# Nanobody variants against an HTH merR-type domain-containing protein

The target is an HTH merR-type domain-containing protein: MYTISEVAKLLGVSTHTLRYYEKENILIANRDANGNRLYEESHIKWLQFVMKLKQTQMPIAKIREYARLYLEGEHTTESRLQLLENHRKSIRTQRENLEITEKMLENKIIAYKDSLESK

The starting nanobody, numbered sequentially rather than by an antibody scheme: QVQLVESGGALVQPGGSLRLSCAASGFTVRYSAMLWYRQAPGKEREWVAGILPLTDSTKYEDSVKGRFTISRDDARNTVYLQMNSLKPEDTAVYYCAKLAADPFGPSKYYWGQGTQVTVSS

A model of the two together, with the target as the first chain:
């Protein structure tokens, strides 16, 4: 079990970010007898996943929808799968665009190096 | 230890009403997704209703919408299912369930032992 401060340190985020995720119902932490937030290993793995989804530009509303569908139970498995498949397609497009951009930059860098050498 | 104890199942006539209770121990219902399932003889267990943690947000299977109401009493750590306008097809063993905290695997539940509801004239 981890405190909110321990999770923030482990994930390299602020405790404000973790409280925001709870306010948005993306994560519901356990509580100790004094009402303090407690996180399990599974919460940390979920938060790592959420951070990757955000890095690949999944809208926060879709992440919230996925979390809500999970909490509704197993009958939402197909809906959750569809959300993840749609985002996987988005990630593939992003990867293809990054490859194109990298090749464009490589050509530009070559041109600058050639220019510097002709001087 | 997570424990769920259902009560309130009975024999009722069509059109009648019944309130099921699920007393929980070993965890706080306010911070858990709580659900009702039912299983008729010879059929697979099916989802009936759910209540999300922290909020009053509830969801229902289409055939029970408008007739059944799930609710929670945080002070008593108890979940209820109010069943109105009961039909013979509502006859089943009703189970209270707690969703386990493992969002990456298949949905896993802690189950109660169930309470029998019989709707018959």
């Amino acid at each position: 079990m981890y405190t909110i401060s321990e999770v923030a340190k482990l994930l390299g985020v602020s405790t404000h970010t973790l409280r925001y995720y709870e306010k948005e119902n993306i994560l519901i932490a356990n509580r100790d007898a004094n009402g303090n937030r407690l996180y399990e290993e599974s919460h940390i793995k979920w938060l790592q996943f959420v951070m990757k989804l955000k890095q690949t530009q999944m809208p926060i509303a879709k992440i919230r929808e996925y979390a809500r569908l999970y909490l509704e139970g197993e009958h939402t498995t197909e809906s959750r799968l569809q959300l993840l498949e749609n985002h996987r397609k988005s990630i593939r497009t992003q990867r293809e665009n990054l490859e194109i951009t990298e090749k464009m930059l490589e050509n530009k860098i070559i041109a600058y190096k050639d220019s510097l050498e002709s001087k | 230890q997570v424990q769920l104890v259902e009560s309130g199942g009975a024999l009722v006539q069509p059109g009648g009403s019944l309130r099921l209770s699920c007393a929980a121990s070993g965890f706080t219902v306010r911070y858990s997704a709580m659900l009702w399932y039912r299983q008729a003889p010879g059929k697979e267990r099916e989802w009936v209703a759910g209540i999300l943690p922290l909020t009053d947000s509830t969801k229902y299977e289409d055939s029970v919408k408008g007739r059944f109401t799930i609710s929670r009493d945080d002070a008593r750590n108890t979940v209820y299912l109010q069943m109105n306008s009961l039909k013979p097809e509502d006859t089943a063993v009703y189970y209270c369930a707690k969703l386990a905290a493992d969002p990456f695997g298949p949905s896993k539940y802690y189950w109660g032992q169930g309470t029998q509801v019989t709707v018959s004239s």

Every structure and every statement about binding here comes from computation, not measurement.

## A100Y

A100, in the binder's CDR3, makes a backbone hydrogen bond to target Y70. A100Y is predicted to have essentially no effect on binding. The tyrosine rests against target S42 and the hydrogen bond goes, while binder A101 picks up contact with target Y70. These changes may simply cancel, and the starting sequence remains the working design.

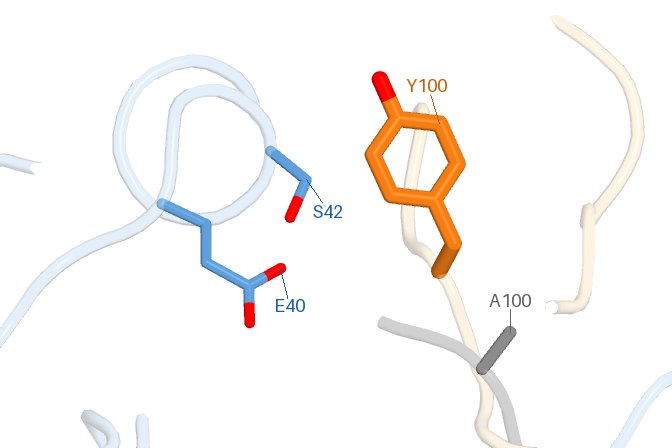
A100Y, with the old side chain in gray, the new one in orange, and target E40 and S42 in blue. These views use one predicted model apiece and draw its polar contacts as dashes; the text goes by what most predictions agree on, which may be fewer bonds.

## L52E

Binder L52, in CDR2, lies against target R68 and L71. Taken alone, the L52E variant may well bind as tightly as the working design, according to the prediction. The glutamate only grazes target R68, but binder K59 gains a salt bridge to target E72, which perhaps offsets the lost packing. The leucine stays.

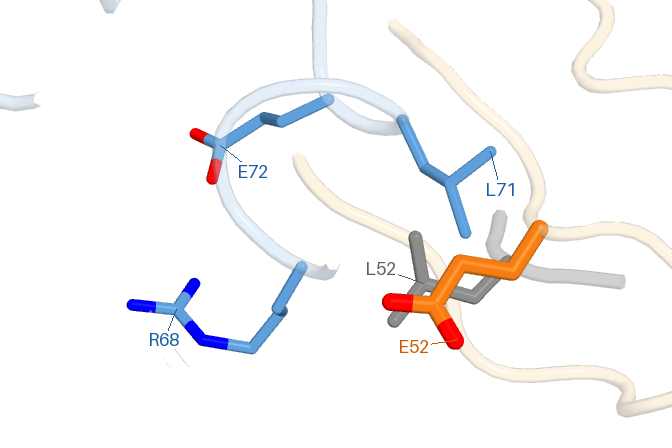
L52E with target R68, L71 and E72.

## G26R+S107R

Binder G26, in CDR1, has no consistent partner, while S107, in CDR3, touches target E74 and hydrogen-bonds to target R80. G26R+S107R is predicted to strengthen binding to the target, and this candidate becomes the working design.

Binder R26 merely brushes target M1. Binder R107 hydrogen-bonds to the backbone of target Y70 and lies along target Y70, G73 and E74, despite the nearby positive charge of target R80. Elsewhere, CDR3 gains packing against target S42 and Y66, while binder A33 and W47 leave target L71 and H75. Arginine's reach plausibly suits this helix end, but the pair does not separate the two contributions.

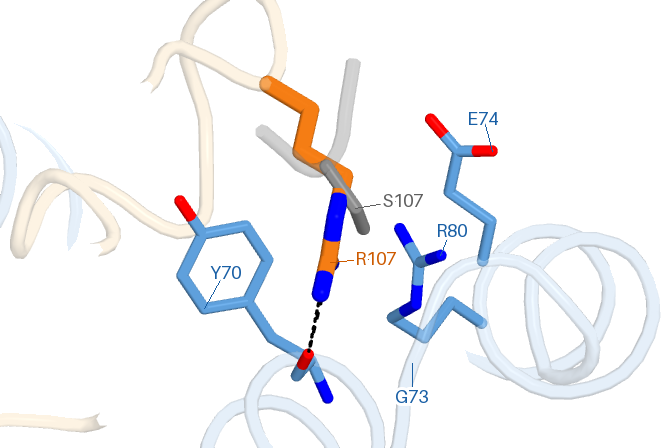
S107R with target Y70, G73, E74 and R80.

## A101G

In the working design, CDR3 residue A101 touches target H43 and makes a backbone hydrogen bond to target S42. A101G is predicted to weaken binding greatly, so alanine is retained. Glycine keeps the hydrogen bond but loses the histidine contact. The methyl group probably matters both for packing and for restraining the loop.

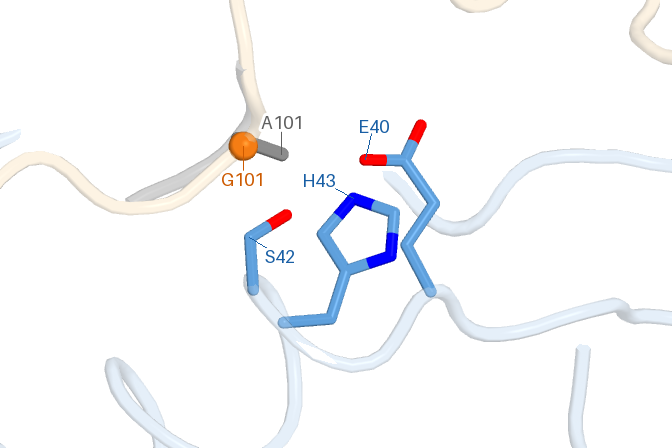
A101G with target E40, S42 and H43.

## Y31R

Binder Y31, in CDR1, sits against target I28, N30 and R31. On its own, the Y31R variant may well bind more tightly than the working design, by the computed ranking, and it is carried forward.

The arginine keeps those partners, adds target A29 and forms a salt bridge with target E22. Binder T28 also settles against target N30, which loses a hydrogen bond from binder S32. The likely advantage is a side chain that packs along its length and ends in a complementary charge, apparently outweighing the closeness of the target's own R31.

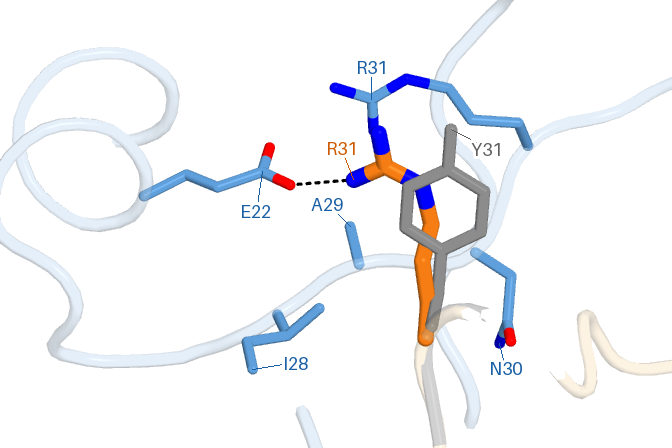
Binder Y31R with target E22, I28, A29, N30 and R31.

## T28Y+R107Y

Binder T28, in CDR1, packs against target N30 and hydrogen-bonds both to it and to the backbone of target R31. Binder R107 bonds to the backbone of target Y70 and touches target G73 and E74. T28Y+R107Y is expected to weaken binding to the target and is set aside.

Binder Y28 scarcely reaches target R31, whereas Y107 packs broadly and hydrogen-bonds to target Y70, G73 and R80. The nanobody shifts, however, and binder K98 loses its salt bridge to target E40. Good local contacts may come at a cost elsewhere, though either replacement could be responsible.

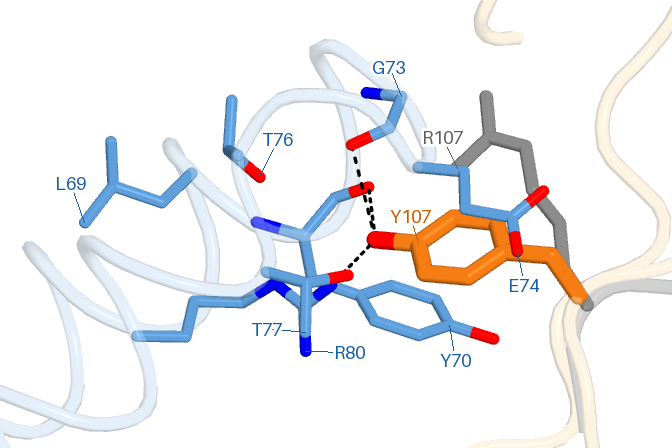
R107Y with nearby target residues, including Y70, G73, E74 and R80.

## F104W

Binder F104, in CDR3, meets the rings of target W46 and F49. F104W sharply weakens predicted binding and is not kept. Tryptophan retains both partners and reaches target L84, but binder D102 loses contact with target W46, binder A100 its bond to target Y70, and binder T28 its packing against target N30. The larger ring seems to fit only at the expense of other contacts.

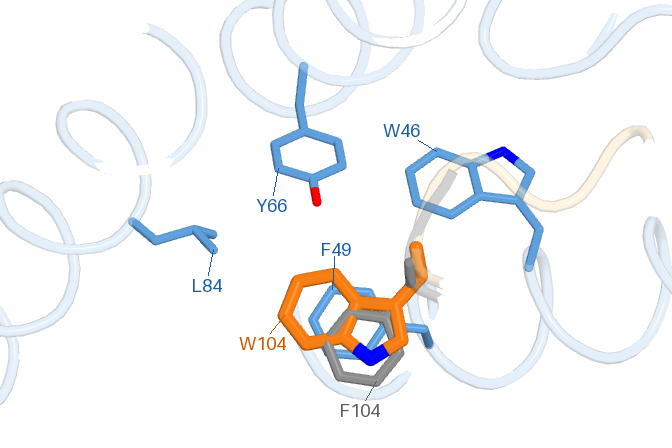
F104W with target W46, F49, Y66 and L84.

## R26F+D102L

Binder R26 lightly touches target M1, and D102, in CDR3, rests on target S42 and W46. The R26F+D102L variant is predicted to bind far less tightly than the working design, which stands.

Binder F26 finds no stable partner. L102 trades target W46 for H43 and makes a backbone hydrogen bond to target Y70, while binder T28 lets go of target N30 and R31. Leucine may seat the loop differently, but its effect cannot be separated from that of the phenylalanine.

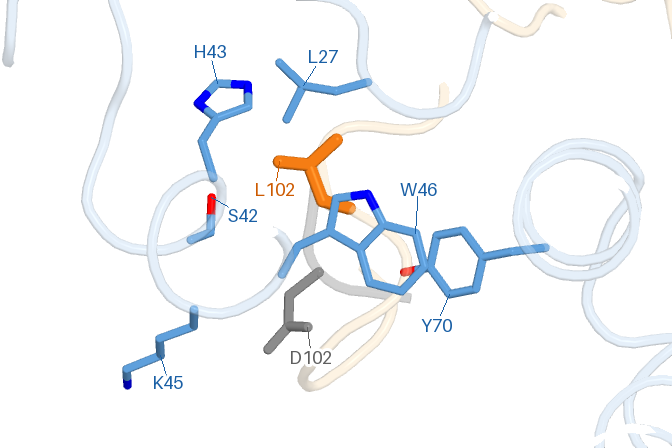
D102L with nearby target residues, including S42, H43, W46 and Y70.

## L54W

Binder L54, in CDR2, makes a hydrophobic contact with target I28. L54W is computed to weaken binding to the target severely and is dropped. The candidate cannot be placed reliably on the target, so there are no new contacts to interpret. An indole may simply be too bulky here.

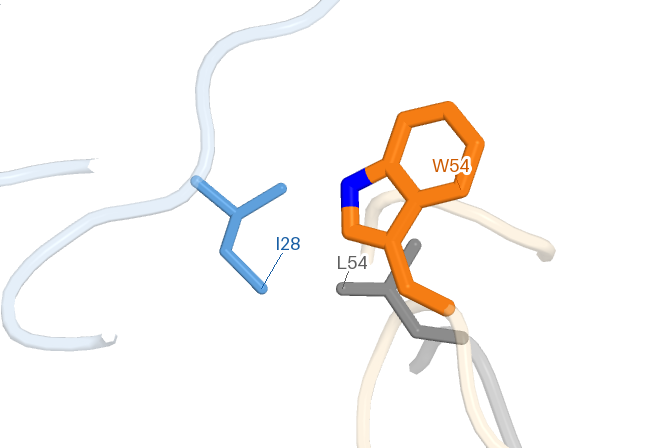
L54W with target I28.

## R26Y

Binder R26 has only its glancing contact with target M1. R26Y has no appreciable effect on predicted binding, and the working design keeps arginine. Tyrosine touches the same methionine just as lightly, which suggests that this peripheral position does not need a positive charge.

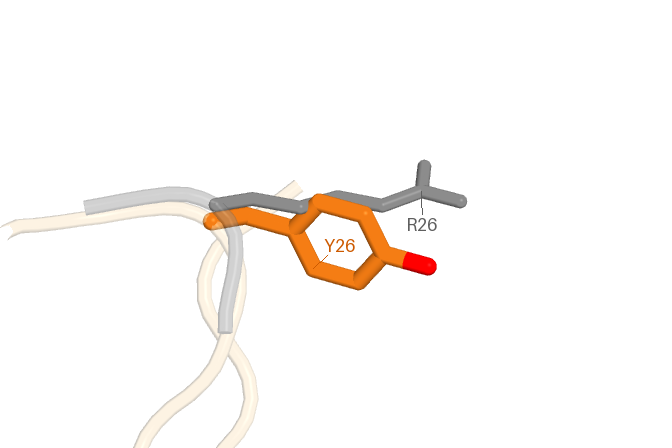
R26Y, with no target residue close enough to be drawn.

## L54D+A100T

Binder L54 contacts target I28, and the backbone of binder A100 bonds to target Y70. The L54D+A100T variant is expected to bind much less tightly than the working design and is not adopted. No dependable binding geometry emerges to explain why. A charge beside isoleucine could be costly, as could a branched side chain in CDR3.

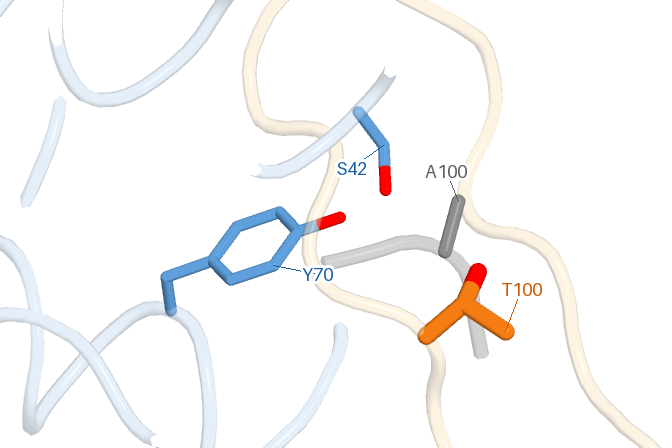
A100T with target S42 and Y70.

## R107S

This replacement restores the starting serine where binder R107 bonds to the backbone of target Y70 and lies against target G73 and E74. R107S is predicted to weaken binding to the target, so arginine stays.

Serine again touches target E74 and hydrogen-bonds to target R80, but misses target Y70, and binder T28 loses its hold on target N30 and R31. Because binder R26 is still present, this comparison shows a predicted benefit from R107 itself, perhaps through the way it seats the whole nanobody.

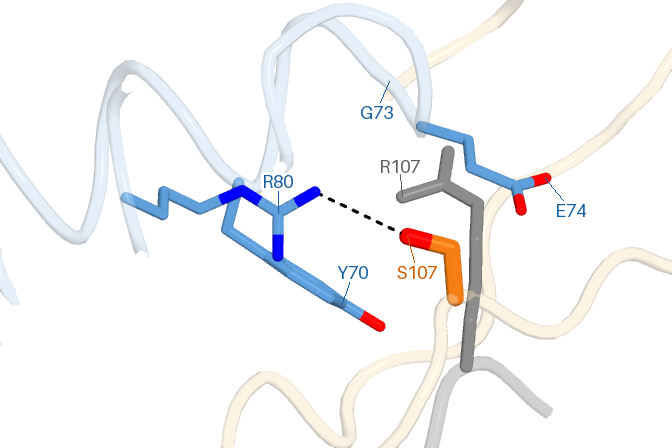
R107S with target Y70, G73, E74 and R80.

## A101G+D102Y

Binder A101 bonds to target S42 and touches target H43, while its neighbor D102 packs against target S42 and W46. A101G+D102Y greatly weakens modelled binding and is left behind.

The tyrosine contacts target L27, H43 and W46 and hydrogen-bonds to the backbone of target I28. The glycine, though, only skims target S42 and Y70, the nanobody moves, and binder T28 disengages. A101G was already very unfavorable alone, so the tyrosine evidently fails to rescue it, but its own effect is unknown.

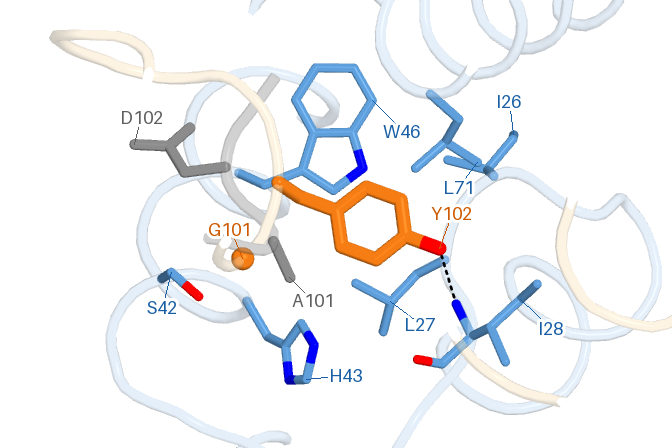
A101G+D102Y with nearby target residues, including L27, I28, S42, H43 and W46.

## R31Q+R107Q

Binder R31 pairs with target E22 and lies along target I28 through R31, while binder R107 engages target Y70, G73 and E74. The R31Q+R107Q variant is predicted to bind far less tightly than the working design, and both arginines remain.

Binder Q31 loses the salt bridge and keeps only faint contacts. Q107 still hydrogen-bonds to target Y70, E74 and R80, but the nanobody shifts and binder T28 detaches. Glutamine offers hydrogen bonds without arginine's charge or reach, which may matter at either site or both.

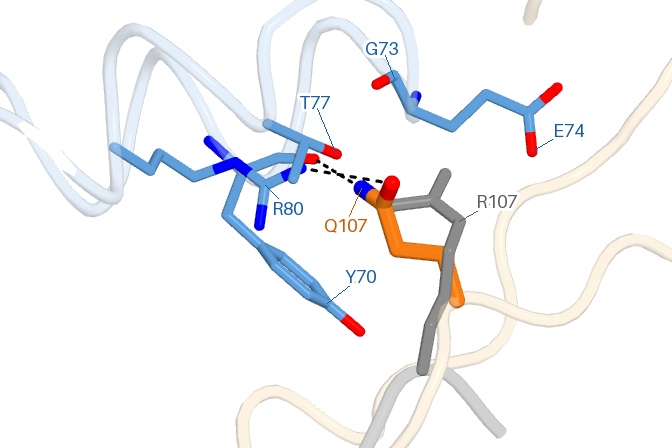
R107Q with target Y70, G73, E74, T77 and R80.

## R107G

This candidate removes the binder side chain that bonds to the backbone of target Y70 and covers target G73 and E74. R107G is computed to weaken binding to the target substantially and is not kept.

Glycine makes only a marginal contact with target Y70. The nanobody repositions, binder T28 comes away, and binder K59 approaches the like charge of target R68. Lost contacts and a more flexible loop probably both contribute to the large drop.

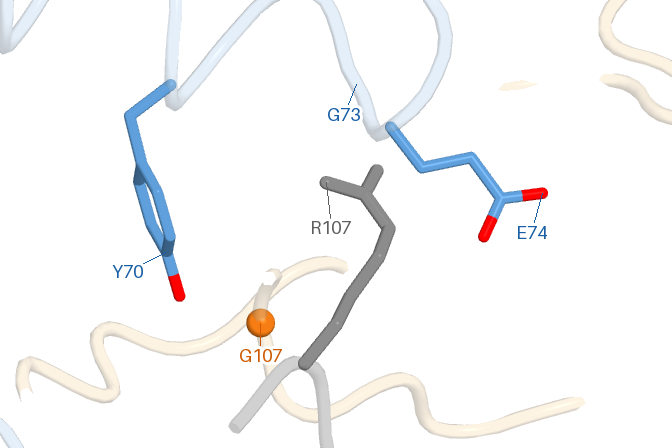
R107G with target Y70, G73 and E74.

## F104S

Binder F104 makes aromatic contacts with target W46 and F49. F104S is predicted to improve binding, and this candidate becomes the working design.

Serine still touches both rings and adds a backbone hydrogen bond to target Y66, although binder P103 stops packing against that tyrosine. Binder L99 gains contact with target L71, and binder D102 a backbone bond to target Y70. Binder R107 now also packs against target Y70 and is no longer close to target R80. Together with the tryptophan result, this suggests that a small side chain lets CDR3 settle more favorably against the helices.

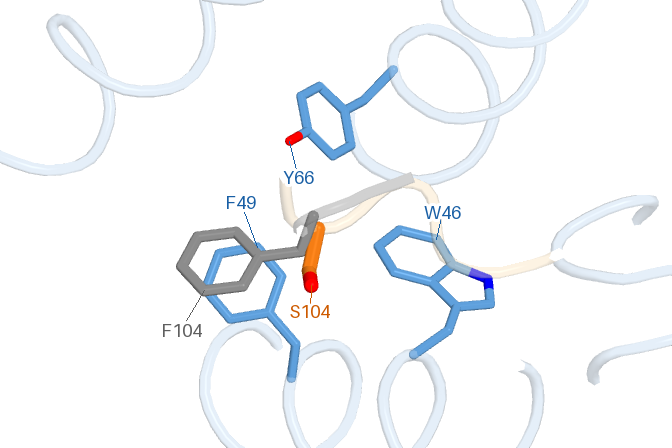
F104S with target W46, F49 and Y66.

## K98N

Binder K98, at the base of CDR3, forms a salt bridge with target E40. By itself, K98N gives a variant expected to bind far less tightly than the working design, so lysine stays. The modelled complex is too uncertain to show new contacts. A short, neutral asparagine cannot replace the ion pair, which is a plausible cause.

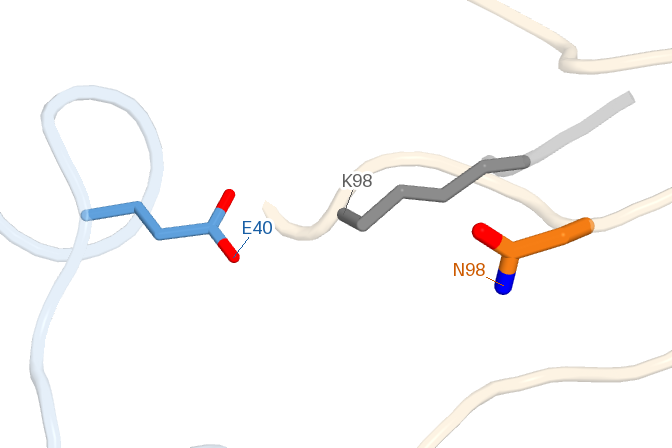
K98N with target E40.

## R31I

Binder R31 bridges to target E22 and packs along target I28, A29, N30 and R31. R31I is predicted to weaken binding to the target and is not adopted. Isoleucine keeps contact with target I28, A29 and N30, but the salt bridge disappears and the contacts of binder T28 rearrange. As with tyrosine, packing without the charge appears to be worth less.

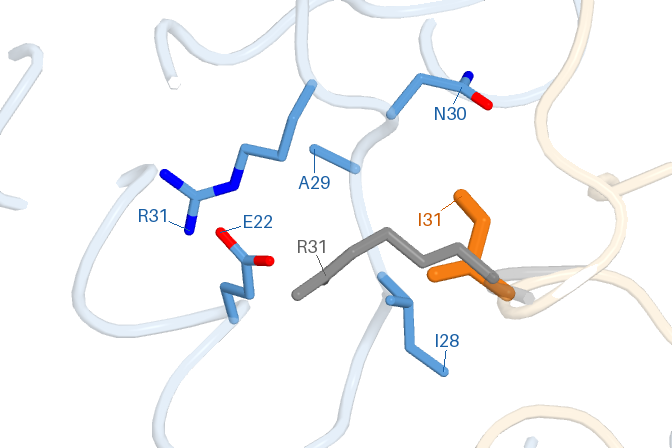
Binder R31I with target E22, I28, A29, N30 and R31.

## G26R+Y31R+F104S+S107R

The highest-ranked design carries these four replacements. Its interface is modelled with confidence, and it is predicted to bind far better than the start.

Its sequence is: QVQLVESGGALVQPGGSLRLSCAASRFTVRRSAMLWYRQAPGKEREWVAGILPLTDSTKYEDSVKGRFTISRDDARNTVYLQMNSLKPEDTAVYYCAKLAADPSGPRKYYWGQGTQVTVSS

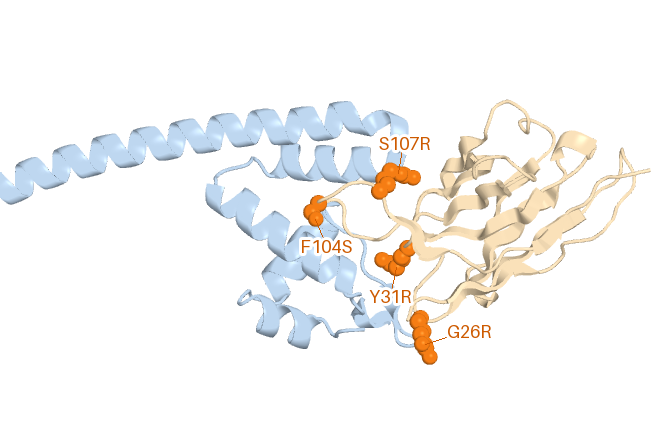
The whole final complex, with the target in pale blue, the binder in pale orange, and the side chains that differ from the start as orange spheres.

## What this target wants from a binder

The predictions favor long, positively charged side chains opposite the target's glutamates. In the final model, binder R31 pairs with target E22, binder K98 with target E40, and binder R107 with target E74, the last also bonding to the backbone of target Y70 and L71. Every candidate that neutralizes one of these positions ranks lower. At peripheral binder position 26, by contrast, tyrosine does about as well as arginine.

In the middle of CDR3, the predictions favor compact side chains and backbone hydrogen bonds to target Y66 and Y70. That means serine rather than an aromatic ring at binder position 104, even facing target W46 and F49, but alanine rather than glycine at 101. Binder P53, L99 and P103 supply nonpolar packing, though none was varied. Leucine is the safest choice at binder position 54, against target I28, while positions 52 and 100 show some tolerance in the starting design.

The changes to avoid, on these predictions, are tryptophan at binder position 54 or 104, glycine at 101 or 107, and loss of the salt bridges. Many weaker candidates also pull binder T28 off target N30 and R31 while returning binder A33 and W47 to target L71 and H75, so a new contact is best judged by what happens to the rest of the interface.